# Mutations in a minibinder against an ABM domain-containing protein

The target was a bacterial ABM domain-containing protein.

Target sequence: MNLYYDLLPGIDQQAYQEWAKKAIAFVMQSPGLIEFRANRNVLGSPFVRSTTVWQTLTDWANFAQSEEWEKIAAELRDSFGVNIRVEIWGPSPIVPEPLRPKK

Starting binder sequence: SSNIDPFALTRAEAIVVKVDEENGGNLSDEELEEAIEEAEEFVEENRPSGDAFGSEDDLREARRRTREAIRRIRAQR

Here is the predicted structure of the unmutated complex.
Amino acid sequence: MNLYYDLLPGIDQQAYQEWAKKAIAFVMQSPGLIEFRANRNVLGSPFVRSTTVWQTLTDWANFAQSEEWEKIAAELRDSFGVNIRVEIWGPSPIVPEPLRPKK
Amino acid sequence: SSNIDPFALTRAEAIVVKVDEENGGNLSDEELEEAIEEAEEFVEENRPSGDAFGSEDDLREARRRTREAIRRIRAQR
Repeated sequence: MNLYYDLLPGIDQQAYQEWAKKAIAFVMQSPGLIEFRANRNVLGSPFVRSTTVWQTLTDWANFAQSEEWEKIAAELRDSFGVNIRVEIWGPSPIVPEPLRPKK
Repeated sequence: SSNIDPFALTRAEAIVVKVDEENGGNLSDEELEEAIEEAEEFVEENRPSGDAFGSEDDLREARRRTREAIRRIRAQR
């Protein structure tokens, strides 16, 4: 799952960091999570990209429909984030796993 | 030009994915439509404020996206 957003201008940066810590803690404890990654856009907008990788689609669905995630996501929507977009990507049939050069 | 809350849509999609998988991917088209409507109603009833899915056109688009998502998931199984 990819989550993209911009930050509202003038937000309380400490409150946003506390939100982010709570969100990460919940994500990292969710059953079936393989990987969590966050990036900042060096070219501008969207400013934040958050990526979660799940063992199964059911594991993602359990996470995404949970009451705790709804509360965490609502805080982002209501207090910190704008231009919010969510994407759910399945594996490529040609390249199902990341390719890395071995040399 | 969509007023769909992306978290409401994602939550409804997640609910429908679970129902479909609990039924082994064997929901009929009618059962799938019922599951979509129930998930959308549940999400609307369980959020703090506002319309999750916007206008009737936004709601129709949300349903179309959920149907397509299930079709793509089933094709990859």

All structures and binding outcomes here were computed rather than measured.

## Round 1: A14W

The A14W variant was predicted to be a far weaker binder than the starting sequence. In the binder's first helix, A14 had nestled against target W60, A61, A64 and Q65. With tryptophan, no reliable binding pose emerged, probably because a space suited to a methyl group could not hold an indole ring. Alanine stayed.

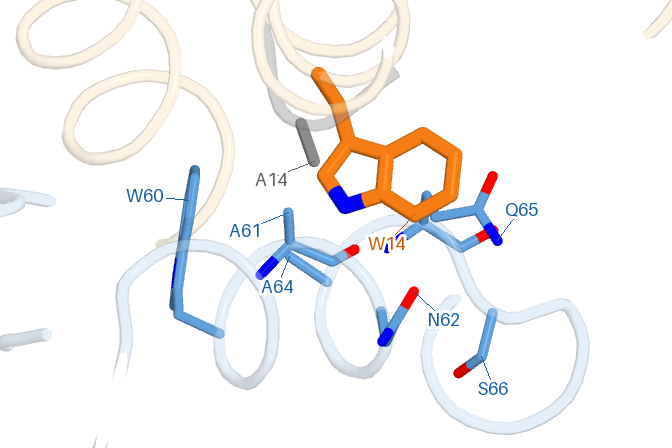
A14W laid onto the earlier pose near target W60, A61, A64 and Q65, with the old side chain gray, the new one orange and target residues blue. Here and below, any dashes link polar atoms that lie close in one sampled model; the text follows the consensus of the predictions, so the two can differ.

## Round 2: F7L

Introducing F7L improved predicted binding. On the first helix, phenylalanine had touched target L3, A73, L76, R77, I84 and V86. Leucine reached only A73 and I84, and binder T10 lost its contact with target W60. Leucine preserved hydrophobic character at this largely nonpolar patch, but the smaller footprint did not explain the gain. The variant became the parent sequence.

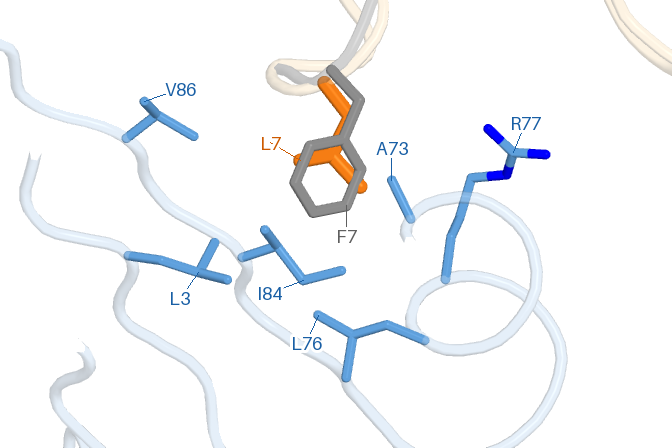
F7L beside target L3, A73, L76, R77, I84 and V86.

## Round 3: P6L, R11H and E21K

Swapped into the parent sequence, P6L, R11H and E21K severely impaired modelled binding. All three lay in the first helix. P6 had rested on target I84, while R11 had lain against target Q65 and E70 and hydrogen-bonded to the Q65 backbone. E21 had only grazed target L57 and T58.

The variant could not be placed with confidence and was dropped. Histidine may have lacked the reach of arginine, although no single mutation could be blamed.

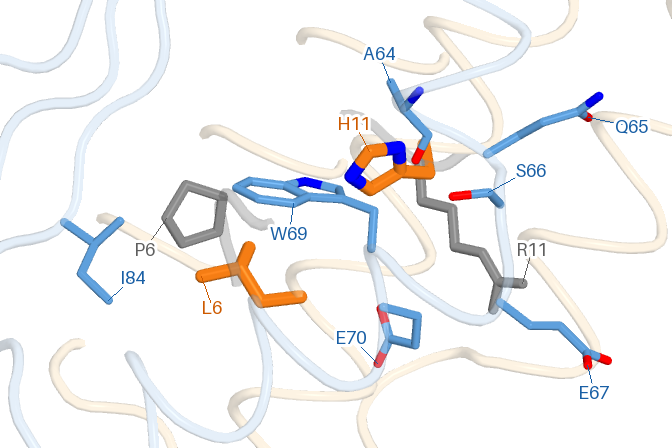
R11H and P6L laid onto the earlier pose near target Q65, E70 and I84.

## Round 4: P48S

For P48S, the computed verdict was a more stable complex. Proline in this binder loop had scarcely reached target R77, whereas serine hydrogen-bonded to target E70 through both backbone and side chain. Neighbouring binder S49 gained hydrogen bonds to target R77 and D78. Serine supplies a backbone NH and a hydroxyl that proline lacks, which plausibly suited this charged surface. P48S was carried forward.

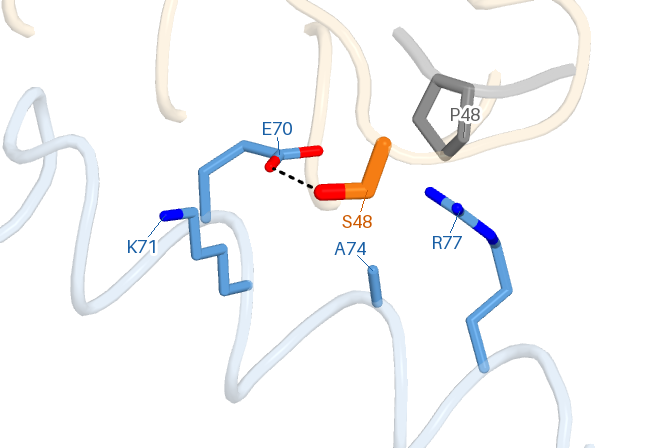
P48S beside target E70, K71, A74 and R77.

## Round 5: L7F and R47N

Between the parent sequence and the variant with L7F and R47N, the better predicted binder was the parent. Phenylalanine recovered its broad contacts, including target L3, L76 and V86. In the binder loop, asparagine removed a positive charge near target R77 but only brushed that residue and E70. Binder S49 lost its backbone hydrogen bond to target R77 and its bond to D78, which may have contributed to the decline. Neither mutation was kept.

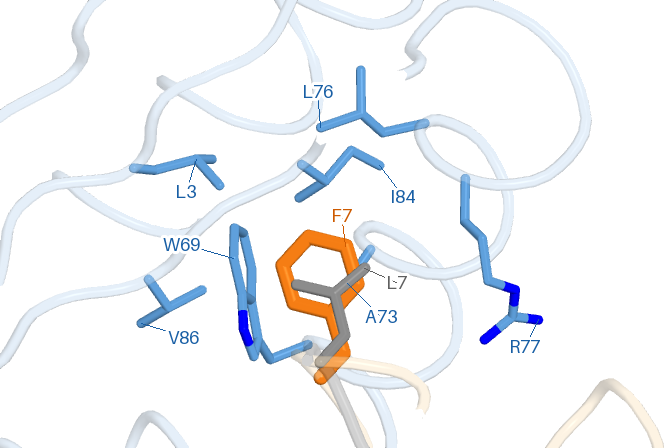
L7F among target L3, A73, L76, R77, I84 and V86.

## Round 6: G54P

The G54P variant was modelled as a much weaker binder than the parent sequence. Neither residue at this loop position made steady target contact. Elsewhere, binder I15 and V17 lost their packing against target Q65 and W60, respectively, although binder T10 gained contact with W60 and binder S48 gained hydrogen bonds to target R77 and D78. Proline may have restricted a backbone that needed glycine's freedom, shifting the fit. It was discarded.

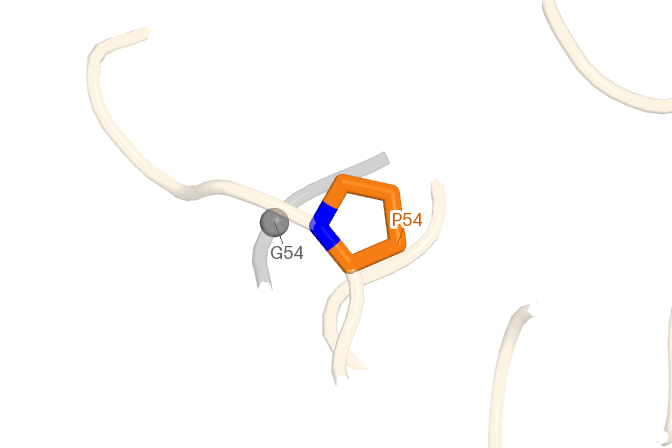
G54P, with no target residue close enough to draw.

## Round 7: E30A

Introducing E30A produced no appreciable shift in predicted binding. This position in the binder's second helix had no lasting target contact before or after, so its charge appeared dispensable for recognition. The parent sequence kept E30.

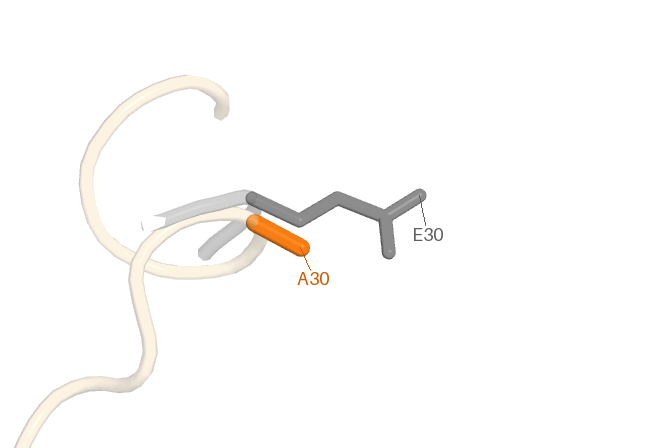
E30A, with no target residue in drawing range.

## Round 8: A39G

Placed in the parent sequence, A39G impaired computed binding. Neither residue at this second-helix site engaged the target. However, binder A14 lost contact with target A64 and Q65, and binder S48 lost a hydrogen bond to target E70, even as binder R11 gained a salt bridge to E70 and a bond to the A64 backbone. Glycine favors helices less than alanine and may have loosened the scaffold. A39 was retained.

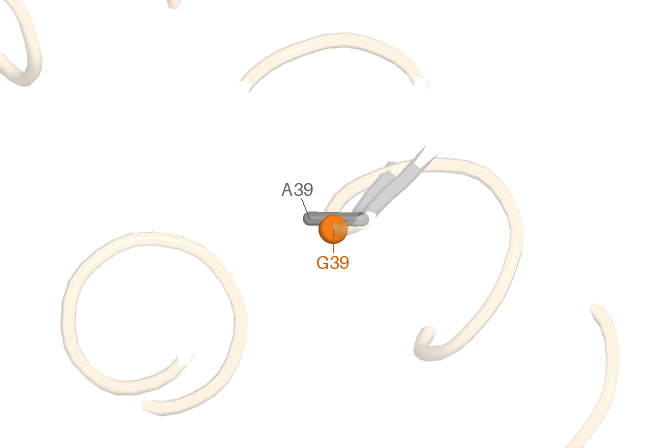
A39G, with no target residue near enough to show.

## Round 9: A14V and S48P

The pair A14V and S48P was predicted to be strongly destabilizing for binding. No dependable pose remained to replace the one in which binder A14 had fitted against target W60, A61, A64 and Q65, and binder S48 had bonded to target E70.

Restoring proline left this variant different from the round 2 design only by A14V. The lost pose therefore pointed to valine, whose branched side chain was probably too bulky. Both mutations were dropped.

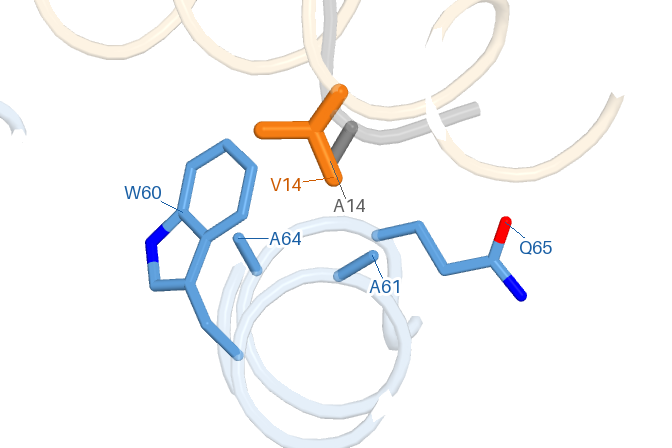
A14V laid onto the earlier pose against target W60, A61, A64 and Q65.

## Round 10: Q76M

Of the parent sequence and the Q76M variant, the variant was expected to bind better. Glutamine in the binder's third helix had made no steady target contact, while methionine settled against target G90. Its flexible, nonpolar side chain may have suited the backbone exposed at a glycine. Q76M joined the parent sequence.

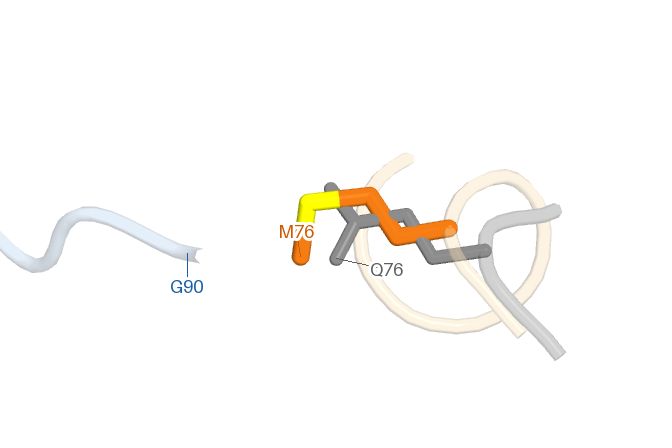
Q76M beside target G90.

## Round 11: E13I, D20F and N46H

The variant carrying E13I, D20F and N46H was a stronger predicted binder than the parent sequence. In the first helix, I13 lightly touched target W60, where glutamate had made no steady contact, and position 20 stayed off the interface. In the second helix, H46 skimmed target E70 as asparagine had. Binder V17 gained contact with target A61, while binder M76 lost target G90.

Replacing two acidic residues with hydrophobic ones may have adjusted how the first helix sat, but the contacts singled out no cause. All three were carried forward.

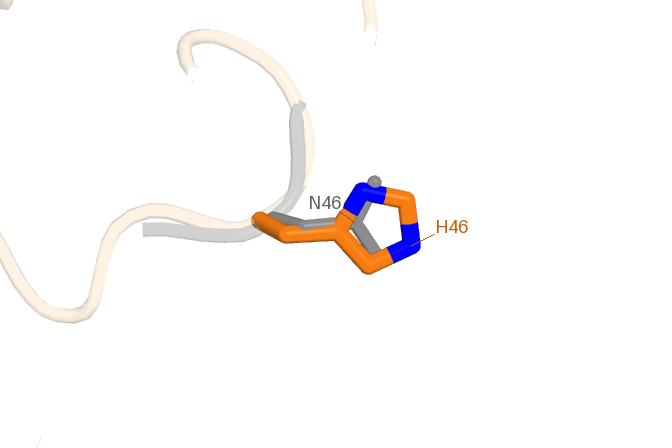
N46H, with no target residue close enough to draw.

## Round 12: T10M, R11E and A14L

Introducing T10M, R11E and A14L brought a steep decline in modelled binding. Binder T10 had rested on target V86, binder R11 on target Q65 and E70, and binder A14 in its niche by target W60. The variant had no trustworthy pose. Leucine probably crowded that niche, and glutamate may have repelled E70, but the effects could not be separated. The set was rejected.

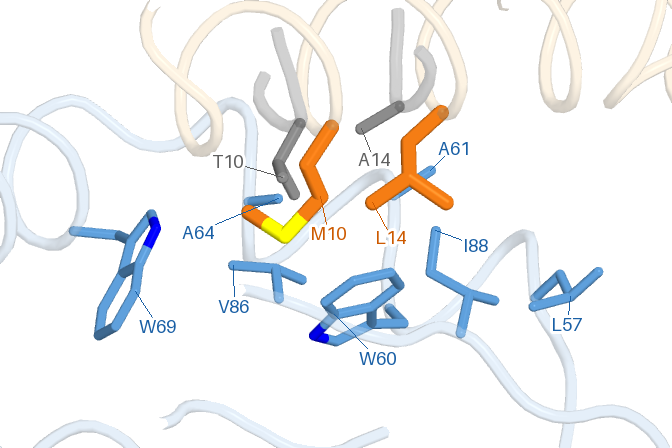
A14L and T10M near target L57, W60, A61, A64 and V86.

## Round 13: L7F

Swapped alone into the parent sequence, L7F left predicted binding essentially unchanged. Phenylalanine added target L3, L76, R77 and V86 to leucine's contacts with A73 and I84, and binder M76 regained target G90. Wider contact again brought no advantage, although leucine's earlier edge apparently depended on the surrounding sequence. L7 stayed.

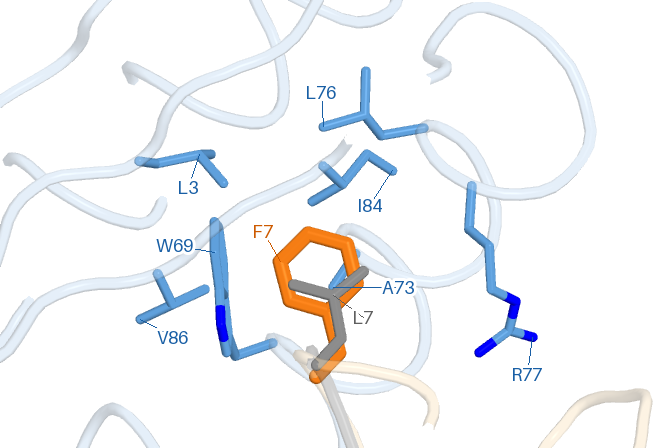
L7F facing target L3, A73, L76, R77, I84 and V86.

## Round 14: L7F, R47M and A52S

For L7F, R47M and A52S together, the computed verdict was weaker binding. Phenylalanine made its familiar broad contacts. In the binder loop, methionine removed the positive charge near target R77 and leaned on target E70, while position 52 remained without steady contact. Since L7F alone had been neutral in this parent, the loss probably arose from the loop mutations or the combination, though the contacts did not reveal how. None was kept.

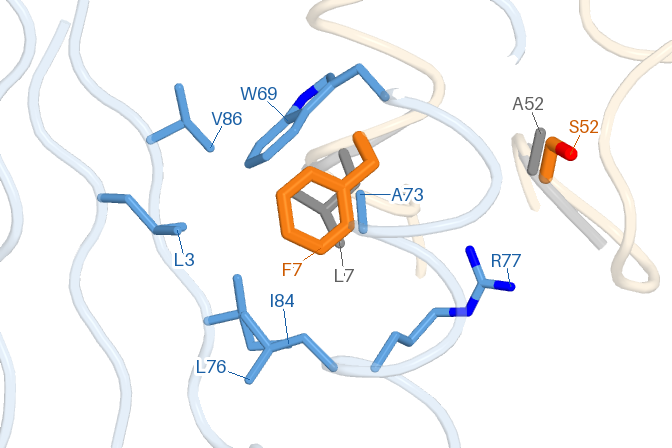
L7F and A52S, shown with target L3, A73, L76, R77, I84 and V86.

## Round 15: A12L and R47Q

Between the parent sequence and the variant with A12L and R47Q, the better predicted binder was the variant. Position 12 in the first helix made no steady target contact with either side chain. Binder Q47 only grazed target E70 and R77, but no longer presented a like charge to R77.

Relief of repulsion was plausible, yet asparagine and methionine had also removed that charge in variants that fared worse. Leucine might instead have helped the binder's own packing. Both mutations were adopted.

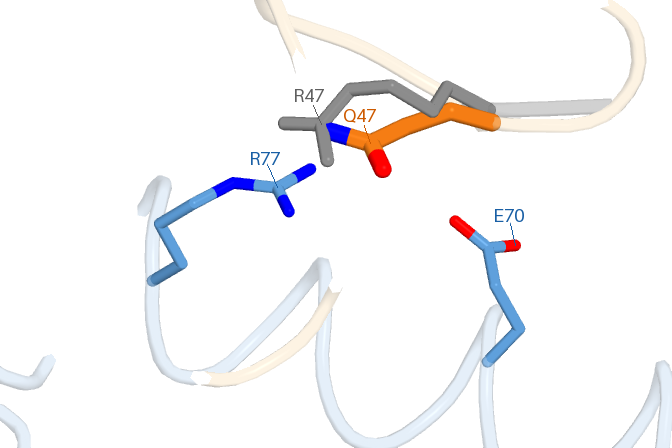
R47Q near target E70 and R77.

## Round 16: D5E, L7V and E21H

The variant with D5E, L7V and E21H was predicted to bind far more weakly than the parent sequence. Just before the first helix, E5 preserved aspartate's salt bridge to target R77 and added packing there. H21 packed against target L57 and hydrogen-bonded to T58, both of which glutamate had barely reached, and binder T10 and K18 also gained contacts.

However, V7 kept target A73 but lost I84, and binder V17 lost target W60. Valine's shorter reach and poorer helix propensity may have outweighed the gains, though it was not tested alone. The parent sequence stood.

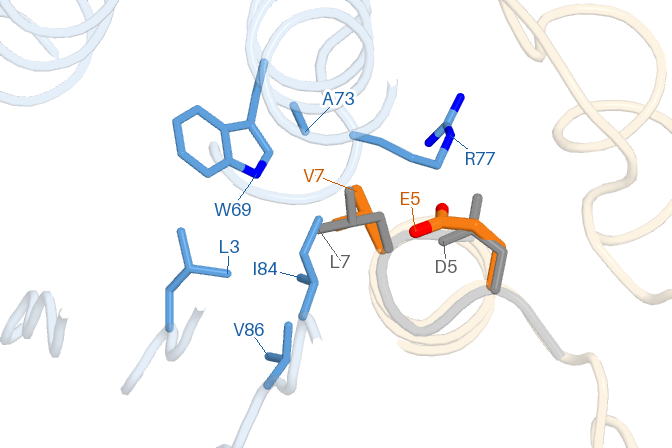
L7V and D5E near target A73, R77, I84 and V86.

## The resulting design

The best design came from round 15 and carried F7L, A12L, E13I, D20F, N46H, R47Q, P48S and Q76M. It was predicted to bind far better than the starting sequence, with a confidently modelled interface.

Final sequence: SSNIDPLALTRLIAIVVKVFEENGGNLSDEELEEAIEEAEEFVEEHQSSGDAFGSEDDLREARRRTREAIRRIRAMR

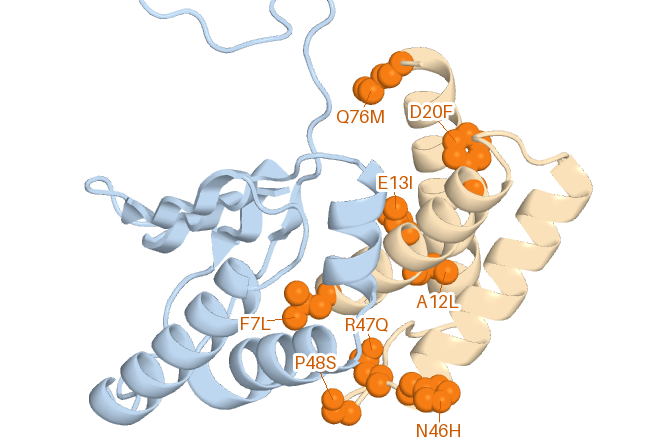
The final complex, with the target pale blue, the binder pale orange and side chains that differ from the start as orange spheres.

## What this target wanted from a binder

The predictions favored a first helix with alanine at position 14, close against target W60, A61, A64 and Q65. At binder position 7, leucine reached target A73 and I84 and matched or bettered phenylalanine. Binder P6, T10, I15, V17 and I73 supplied further packing across target I84, V86, Q65, W60 and L57.

Polar contacts completed the modelled interface: binder D5 paired with target R77, binder R11 with the target Q65 backbone, and binder K18 with target N62. In the binder loop, the predictions favored small hydrogen-bond donors, with S48 and S49 engaging target E70, R77 and D78. Glutamine at binder position 47 was favored alongside A12L but was never tested alone.

The predictions argued most clearly against bulk at binder position 14, and against backbone changes such as A39G and G54P even away from the interface. Replacing binder R11 or shortening L7 to valine also looked risky, though that evidence came only from combined mutations.